The target is a colicin E3/pyocin S6 family cytotoxin from Paraburkholderia, possibly just one domain of it: MATLNAGGNGGDGRQTNPSKADSPVWQGLNNAGKGIKTDGQLFYEWDYTHSDIEVYNKRGEHLGSMDPVTGQIYKPAVRGRTLNR

The starting binder is an antibody Fv: VH: DVQLQESGPSLVKPSQTLSLTCSVTGDSVSADIWSWIRKFPGNRLEYMGYVDIGGNAGYNPSLKSRISITRDTSKNQYYLDLNSVTTEDTATYYCANYLGEYWGQGTLVTVSA VL: DIVLTQSPATLSVTPGNSVSLSCRASQSVSDNLHWYQQKSHESPRLLIKYASELESGIPSRFRGRGRGTRFRLSINSVETEDFGMYFCQQAKGEIFTFGGGTKLEIK

Here is the predicted structure of the unmutated complex.
């Protein structure tokens, strides 16, 4: 727990992430139902625990966590984490 | 119907750089994590490294000083460069996605004087 | 590094009989262990992911079990197309590693 970026540090070193409503990356994505968003290739889920964006492929496999301000992948894939869409 | 195809030289001289290309069809190289894996004579498999959807690479520490994995999203390809090869680098090289759901057919690279 | 030890190195079986292959990890990998098949002159093929999840398109005669440090791959009623090499792979550590393989051959 102590090693996680709760509310968290982004990939640029900032100390706090915005809310979902204030994330320019999240707000720029298209709705894909069930609170999931997409850019046509990948699928995205907001992570309320870390205030960042979880990224999944079309098979629902986790590919990493995305900085909600910069759009950069800054945390690695979590093995076994899946998206049901 | 994702398909991966390795291409590059089959013979490389010691001290040269081994450069391989993986061409991806049926999916975007931006839409998965892509890996290089090699199989030595005697059936030993080694995970070499990956490039993630952000373009960041991770490498096996045994190779870290010599390896580079990159991608070109416009060509839908990703690449392996392995510097300063020796005969110990003779192996069949595979491209694959991160969980190994898709594999290329493999390409044998022989390092010989 | 997490070392994976596969046993036996070679397993001879008559088609129709069932077999079980072992993979042991030097430290816990939880369920982050995958099984691959590689037949002669083919690329590896994912069979089982996360210790027990059958990959799409893999026959149900394949079954994975285990957690932590001890894992098994079972093949019920071995068919002639099943002969080849079987590898386990851990994906818990920063460095993925493979076992040395078990060769399944006709008796």
């Amino acid at each position: 727990m102590a090693t996680l970026n709760a509310g968290g540090n982004g990939g640029d070193g900032r100390q706090t992430n915005p809310s979902k409503a204030d994330s320019p990356v999240w707000q720029g994505l298209n709705n894909a139902g069930k609170g999931i968003k997409t850019d046509g290739q990948l699928f995205y889920e907001w992570d309320y625990t870390h205030s960042d964006i979880e990224v999944y492929n079309k098979r629902g496999e986790h590919l990493g966590s995305m900085d909600p301000v910069t759009g950069q992948i800054y945390k690695p894939a979590v093995r076994g984490r899946t998206l049901n869409r | 119907d994702v398909q991966l195809q390795e291409s590059g030289p089959s013979l490389v001289k010691p001290s040269q750089t081994l450069s391989l290309t993986c061409s991806v069809t049926g999916d975007s190289v931006s839409a998965d994590i892509w890996s290089w894996i090699r199989k030595f004579p005697g059936n030993r498999l080694e995970y070499m490294g990956y490039v993630d959807i952000g373009g960041n690479a991770g490498y096996n520490p045994s190779l870290k000083s010599r390896i580079s994995i990159t991608r070109d999203t416009s060509k839908n390809q990703y690449y392996l460069d392995l510097n300063s090869v020796t005969t110990e680098d003779t192996a069949t090289y595979y491209c694959a996605n991160y969980l190994g759901e898709y594999w290329g057919q493999g390409t044998l690279v022989t390092v010989s004087a | 590094d997490i070392v994976l030890t596969q046993s036996p190195a070679t397993l001879s079986v008559t088609p129709g009989n069932s077999v079980s292959l072992s993979c042991r990890a030097s430290q816990s990998v939880s369920d982050n262990l995958h099984w691959y098949q590689q037949k002669s002159h083919e690329s590896p093929r994912l069979l089982i992911k996360y210790a027990s999840e059958l990959e799409s398109g893999i026959p149900s005669r394949f079954r994975g079990r285990g957690r932590g440090t001890r894992f098994r791959l079972s093949i019920n009623s071995v068919e002639t197309e099943d002969f080849g090499m079987y590898f386990c792979q851990q994906a818990k550590g920063e460095i993925f590693t493979f076992g040395g393989g078990t060769k399944l051959e006709i008796k």

H: and L: mark heavy- and light-chain residues, numbered sequentially along each chain; target residues have no prefix. Every structure and binding outcome here is computed, not measured.

The site combines a hydrophobic patch (V55, L63, I73) with charged loops. At the start, H:I33 and H:I53 cover the patch, H:D32 and H:E101 form salt bridges with R59, and CDR-L3 holds R79. Each step modifies the template, the best design so far, and is compared with it.

Step 1. What do H:N97→E and L:A91→V do? The CDR-H3 asparagine grazes R59, and the CDR-L3 alanine's backbone hydrogen-bonds to R79.

Result: Predicted affinity increases sharply, and this becomes the template. H:E97 forms a salt bridge with R59, despite nearby E61, while L:V91 adds packing against R79. H:Y98 also gains a hydrogen bond to the H62 backbone. Either substitution, or both, could be responsible.

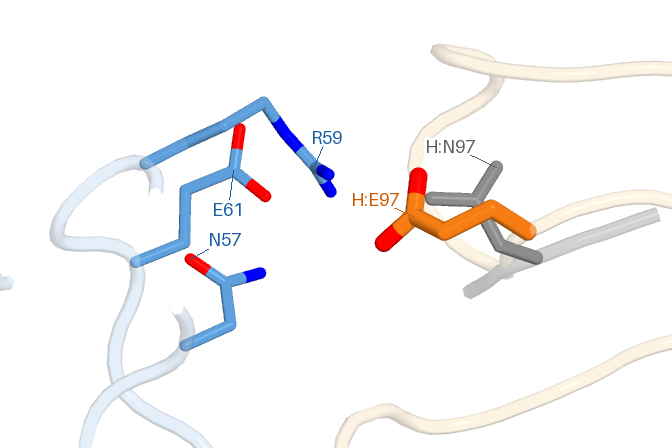
H:N97→E near N57, R59 and E61, with the old side chain gray, the new one orange and target residues blue. Each close-up shows one of several predicted models, with close polar atoms joined by dashes; the discussion ignores those that don't recur across predictions.

Step 2. How does L:V91→Y fare? The valine packs against R79 and hydrogen-bonds to it through its backbone.

Result: The substitution is expected to reduce affinity. Tyrosine keeps both interactions, but L:Y50 loses contacts with R79 and G80, and H:Y98 its bond to H62. The ring probably crowds its neighbors.

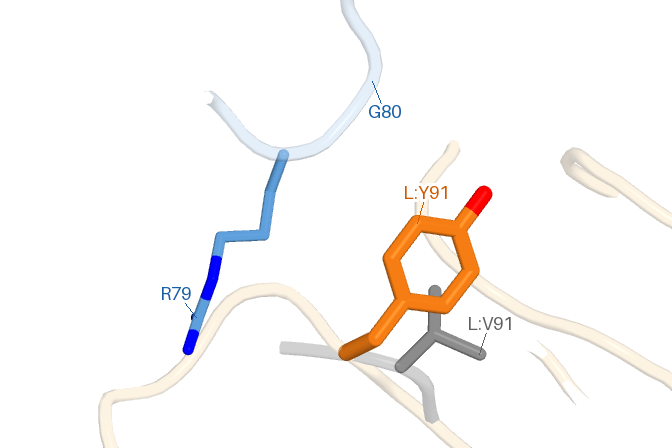
L:V91→Y beside R79 and G80.

Step 3. What about H:Y98→R, at the CDR-H3 residue bonded to the H62 backbone?

Result: This is predicted to destabilize the complex greatly. Arginine keeps that bond and adds a salt bridge with E61, so its contacts don't explain the loss. A positive charge may sit poorly so near R79.

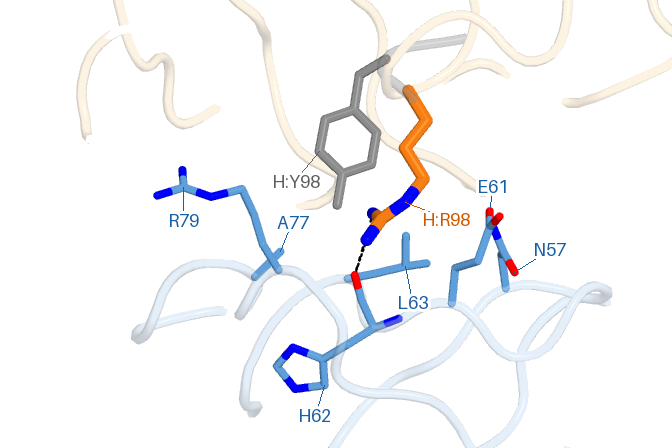
H:Y98→R among E61, H62, L63 and R79.

Step 4. What follows from H:A31→S with H:L99→P? The CDR-H1 alanine rests on L42, and the CDR-H3 leucine on E61 and R79.

Result: Predicted affinity decreases steeply, and no reliable binding mode emerges. Proline could distort the loop, and serine is a more polar partner for L42, but their effects can't be separated.

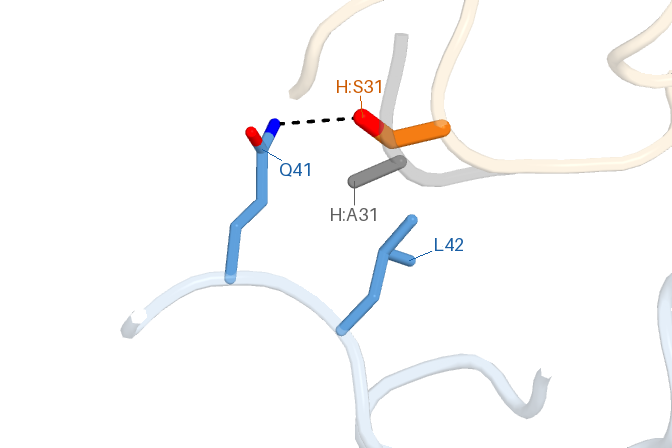
H:A31→S near Q41 and L42.

Step 5. And if H:A31→S, beside L42, is paired with L:V91→G, beside R79?

Result: A large drop in affinity is predicted, again with the binder's placement uncertain. Glycine removes the side chain that supports R79 and may loosen the loop, though the serine could also be to blame.

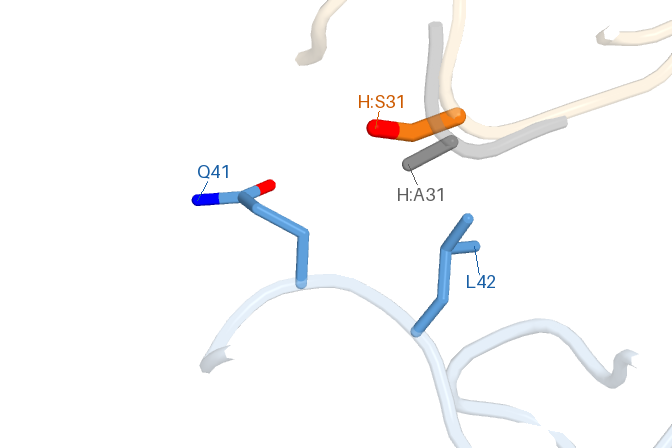
H:A31→S with Q41 and L42.

Step 6. What happens when H:Y98→F removes the hydroxyl from the residue bonded to H62?

Result: The change is expected to reduce affinity markedly. Phenylalanine loses the bond and only brushes R79. In this template, the ring seems to need its hydroxyl as an anchor.

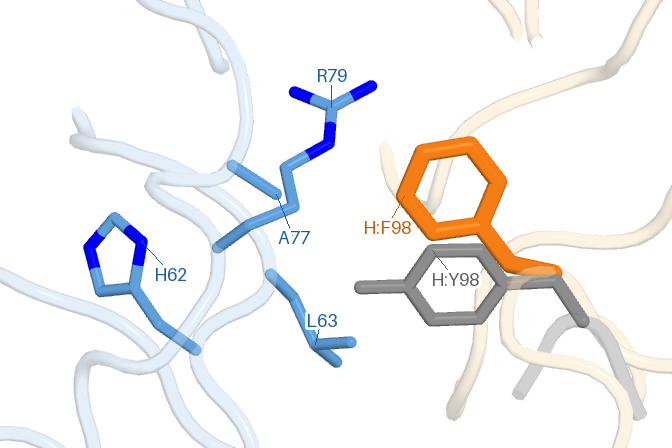
H:Y98→F near H62, L63, A77 and R79.

Step 7. How do H:N56→F and H:E97→L perform? The CDR-H2 asparagine skims I73, while the glutamate pairs with R59.

Result: Together they are predicted to destabilize the complex. Phenylalanine gains no real contact, and leucine cannot form the salt bridge. H:Y98 shifts its hydrogen bond from H62 to R79, and H:L99 leaves E61, suggesting that CDR-H3 is unsettled.

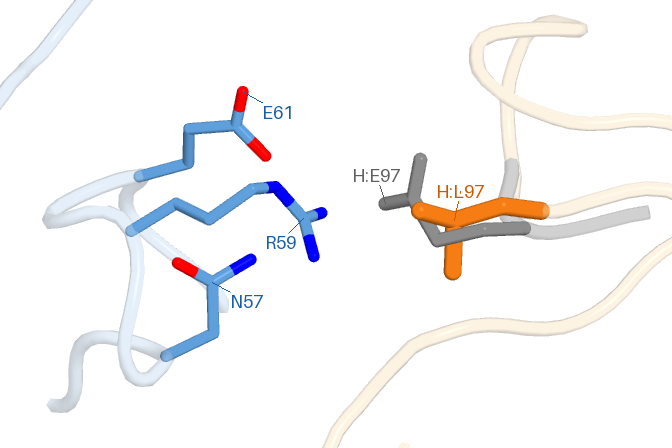
H:E97→L beside N57, R59 and E61.

Step 8. What comes of H:G54→E and H:L99→A? The CDR-H2 glycine lies at the edge of I73, and the leucine packs on E61 and R79.

Result: Predicted affinity decreases greatly, with no dependable docked structure. Alanine likely gives up useful packing, and glutamate may be awkward beside hydrophobic I73.

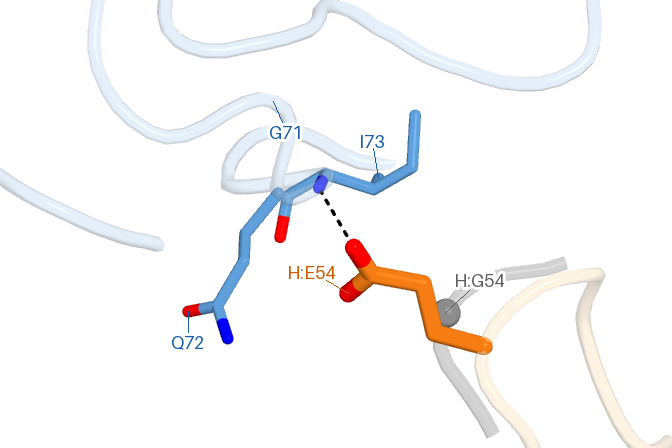
H:G54→E near G71, Q72 and I73.

Step 9. How does the patch respond to H:I33→F and H:I53→W? H:I33 contacts L63, and H:I53 contacts V55, L63 and I73.

Result: The pair is predicted to destabilize the complex severely, leaving its geometry uncertain. Two aromatic rings may be too bulky for the space the isoleucines fill.

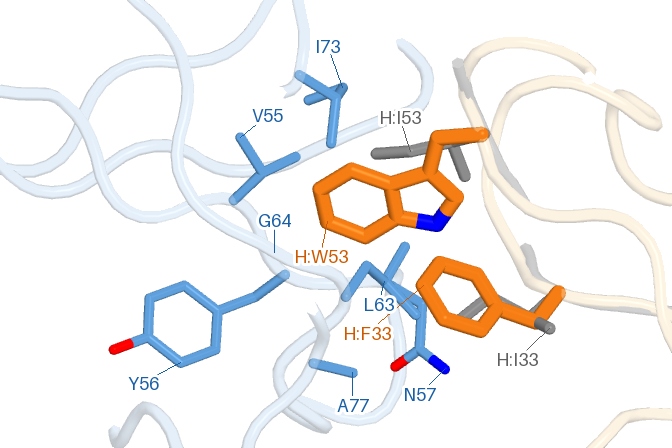
H:I33→F and H:I53→W, laid onto the template's pose, near V55, L63 and I73.

Step 10. Does H:D27→E matter? This CDR-H1 aspartate forms a salt bridge with K58.

Result: Predicted affinity is essentially unchanged, and the template stays. Glutamate makes the same bridge, the flexible lysine presumably accommodating the extra length.

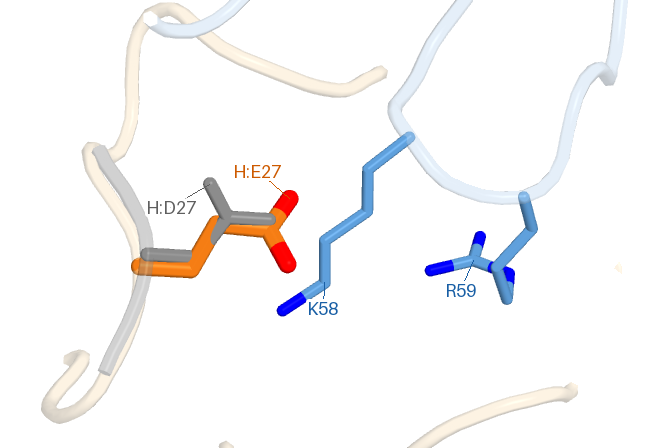
H:D27→E beside K58 and R59.

Step 11. What do H:S30→T and H:E97→N bring? The CDR-H1 serine lightly touches Q41 and L42, and the glutamate bridges to R59.

Result: They are expected to reduce affinity. Threonine stays peripheral, asparagine makes no lasting contact, and H:A31 and H:D32 lose their holds on L42 and N57, respectively. The missing salt bridge plausibly contributes in this template.

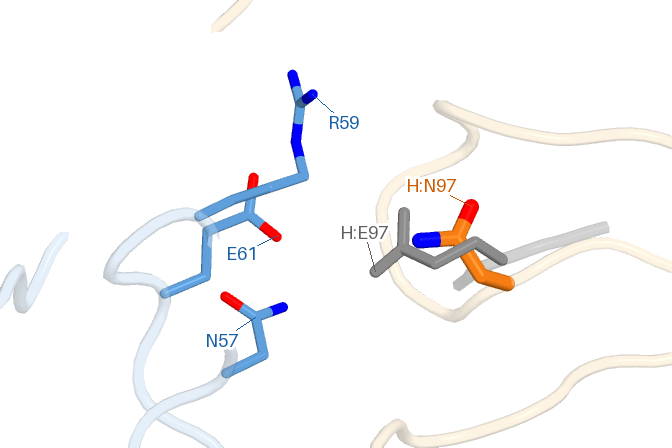
H:E97→N near N57, R59 and E61.

Step 12. What is the effect of H:L99→Y, replacing the leucine against E61 and R79?

Result: It is predicted to stabilize the complex and becomes the template. Tyrosine packs on E61 and H62 and takes over the H62 backbone bond from H:Y98, which now packs on R79. A ring with a polar tip seems to suit this partly polar surface.

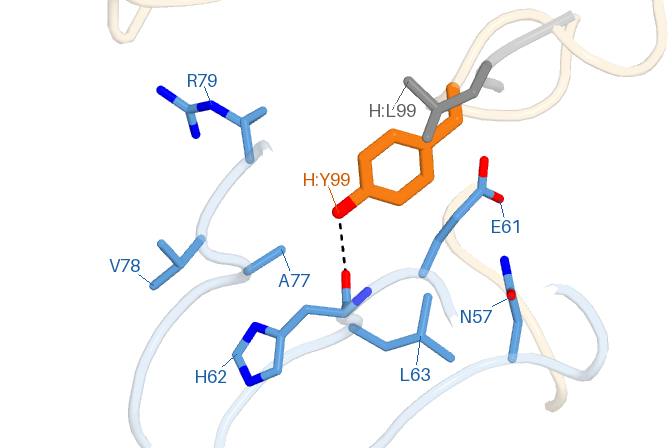
H:L99→Y among E61, H62, L63 and R79.

Step 13. What about H:Y50→F with L:K49→Y? The CDR-H2 tyrosine has no persistent target contact, and the framework lysine now barely reaches E61.

Result: Predicted affinity decreases sharply. Neither new residue engages the target, yet the backbone bonds from L:V91, L:K92 and L:G93 to R79 disappear, while L:H34 gains a bond to it. The effect is probably indirect, through the positioning of CDR-L3.

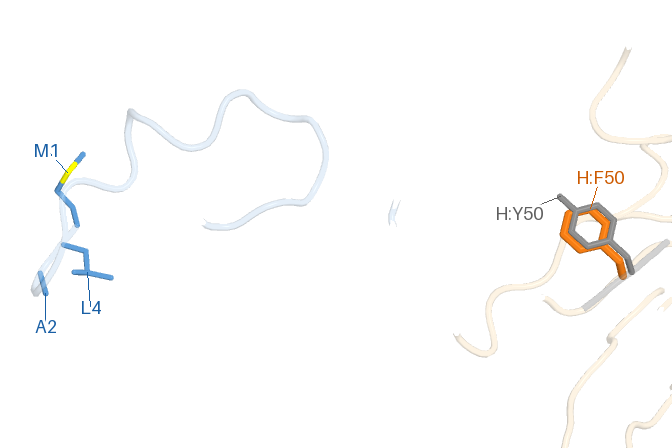
H:Y50→F with target residues M1, A2 and L4.

Step 14. How do H:G54→S and H:E97→N fare? The glycine just reaches I73, and the glutamate still pairs with R59, close to E61.

Result: The combination is expected to enhance affinity and becomes the template. Serine packs on Q72 and I73 and hydrogen-bonds to the I73 backbone. Asparagine only grazes R59, but H:E101 gains a salt bridge there. Given step 11, serine is the likelier contributor, although the template has changed and neither substitution is tested alone.

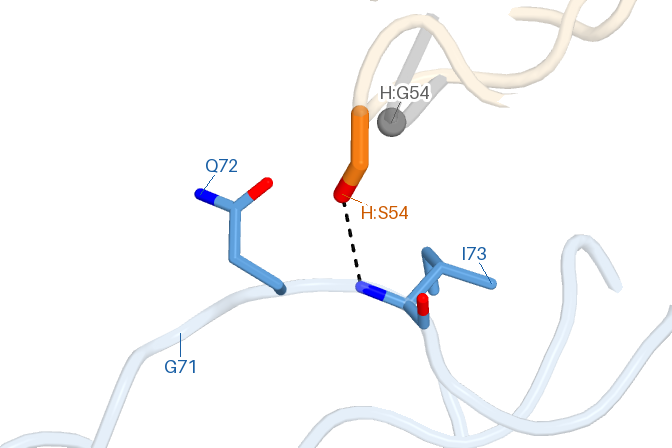
H:G54→S beside G71, Q72 and I73.

Step 15. What does H:D32→Y do? This CDR-H1 aspartate forms a salt bridge with R59 while sitting near the like-charged E61.

Result: It is predicted to destabilize the complex strongly. Tyrosine makes only glancing contact with N57, R59 and L63. The bridge apparently outweighs any repulsion from E61.

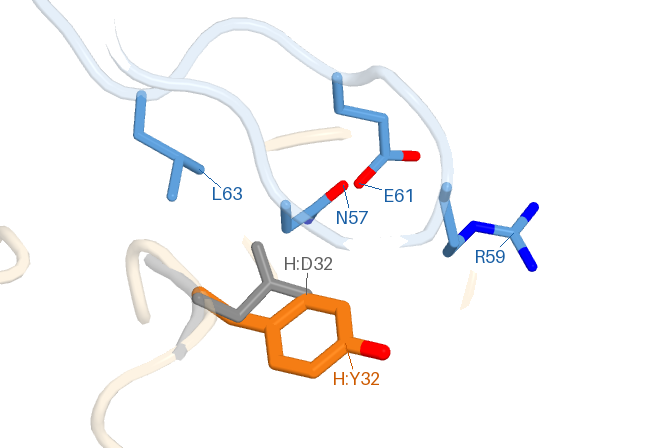
H:D32→Y among N57, R59, E61 and L63.

Step 16. How does R79 respond to L:V91→E and L:G93→E? Both old residues bond to it through their backbones, and the valine also packs against it.

Result: Predicted affinity holds about level, so the template stands. L:E91 packs on R79 and forms a salt bridge, but the backbone bonds from L:91, L:92 and L:93 are lost. Gain and loss may cancel.

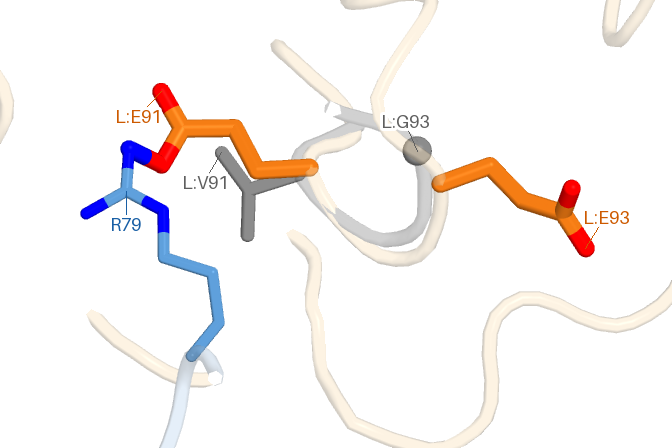
L:V91→E and L:G93→E around R79.

Step 17. What follows from H:G26→R with H:Y98→F? The CDR-H1 glycine skims K58, and the tyrosine now packs on and hydrogen-bonds to R79.

Result: Little change in affinity is expected, and neither substitution is kept. Arginine finds no stable partner, while phenylalanine retains the packing. Unlike in step 6, H:Y99 now supplies the H62 bond, which may make this hydroxyl dispensable.

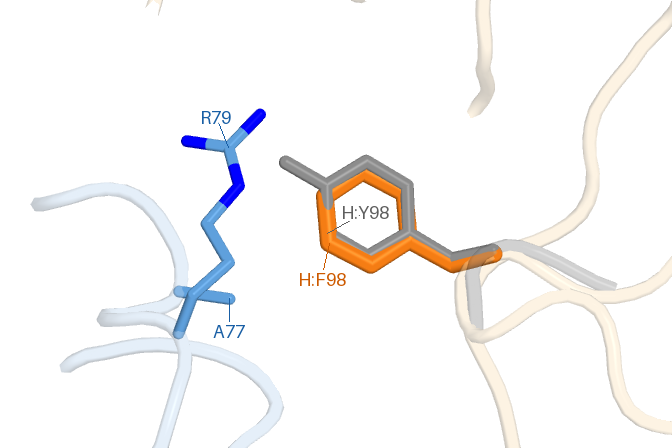
H:Y98→F beside A77 and R79.

Step 18. What do H:D52→E and H:Y99→F do? The CDR-H2 aspartate packs on I73, while the tyrosine lies against E61 and H62, bonding to the latter's backbone.

Result: Predicted affinity decreases. Phenylalanine packs on E61 and L63 but loses the H62 bond. Glutamate drifts toward P76 and A77, and H:S54 and H:N56 lose their bonds to the I73 backbone. Either disruption could account for the decline.

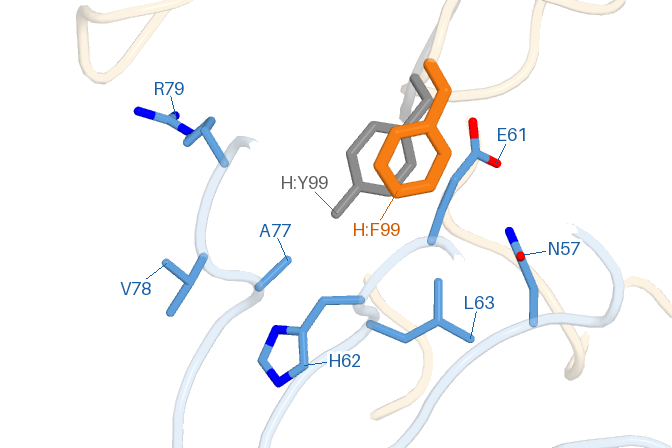
H:Y99→F near E61, H62, L63 and R79.

The best design is the template from step 14. It carries H:G54→S, H:L99→Y and L:A91→V, with H:97 back to asparagine. Its interface is confidently modelled, and its predicted affinity is far above that of the starting design: VH: DVQLQESGPSLVKPSQTLSLTCSVTGDSVSADIWSWIRKFPGNRLEYMGYVDISGNAGYNPSLKSRISITRDTSKNQYYLDLNSVTTEDTATYYCANYYGEYWGQGTLVTVSA VL: DIVLTQSPATLSVTPGNSVSLSCRASQSVSDNLHWYQQKSHESPRLLIKYASELESGIPSRFRGRGRGTRFRLSINSVETEDFGMYFCQQVKGEIFTFGGGTKLEIK

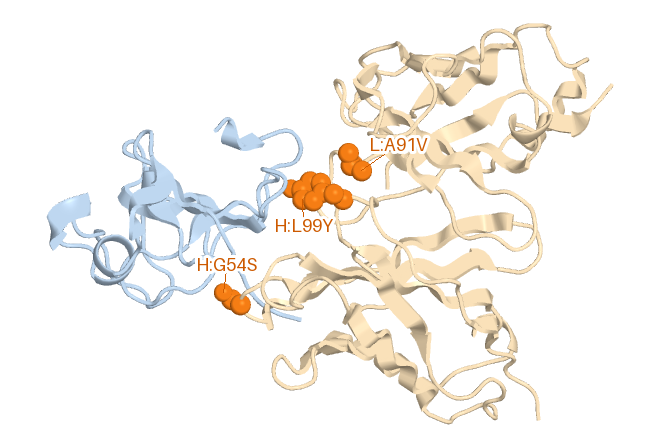
The final complex, with the target pale blue, the binder pale orange and side chains that differ from the start as orange spheres.

For this target, the predictions favor negative charge facing R59, especially aspartate at H:32, supported by H:E101; another acid at H:97 is not essential. They favor a tyrosine bonded to the H62 backbone, best placed at H:99, with an aromatic ring at H:98 against R79. R79 also suits CDR-L3 backbone hydrogen bonds and a modest side chain such as valine at L:91. The hydrophobic patch is well served by isoleucines at H:33 and H:53, with a small polar serine at H:54 reaching the I73 backbone.

The predictions argue against tyrosine at L:91 or H:32, arginine at H:98, and enlarging both isoleucines together. Paired substitutions also urge caution about shrinking H:99 or L:91, introducing H:S31, or altering H:Y50 and L:K49, whose influence may be indirect. An added salt bridge does not guarantee higher predicted affinity, so check which packing and backbone bonds it displaces.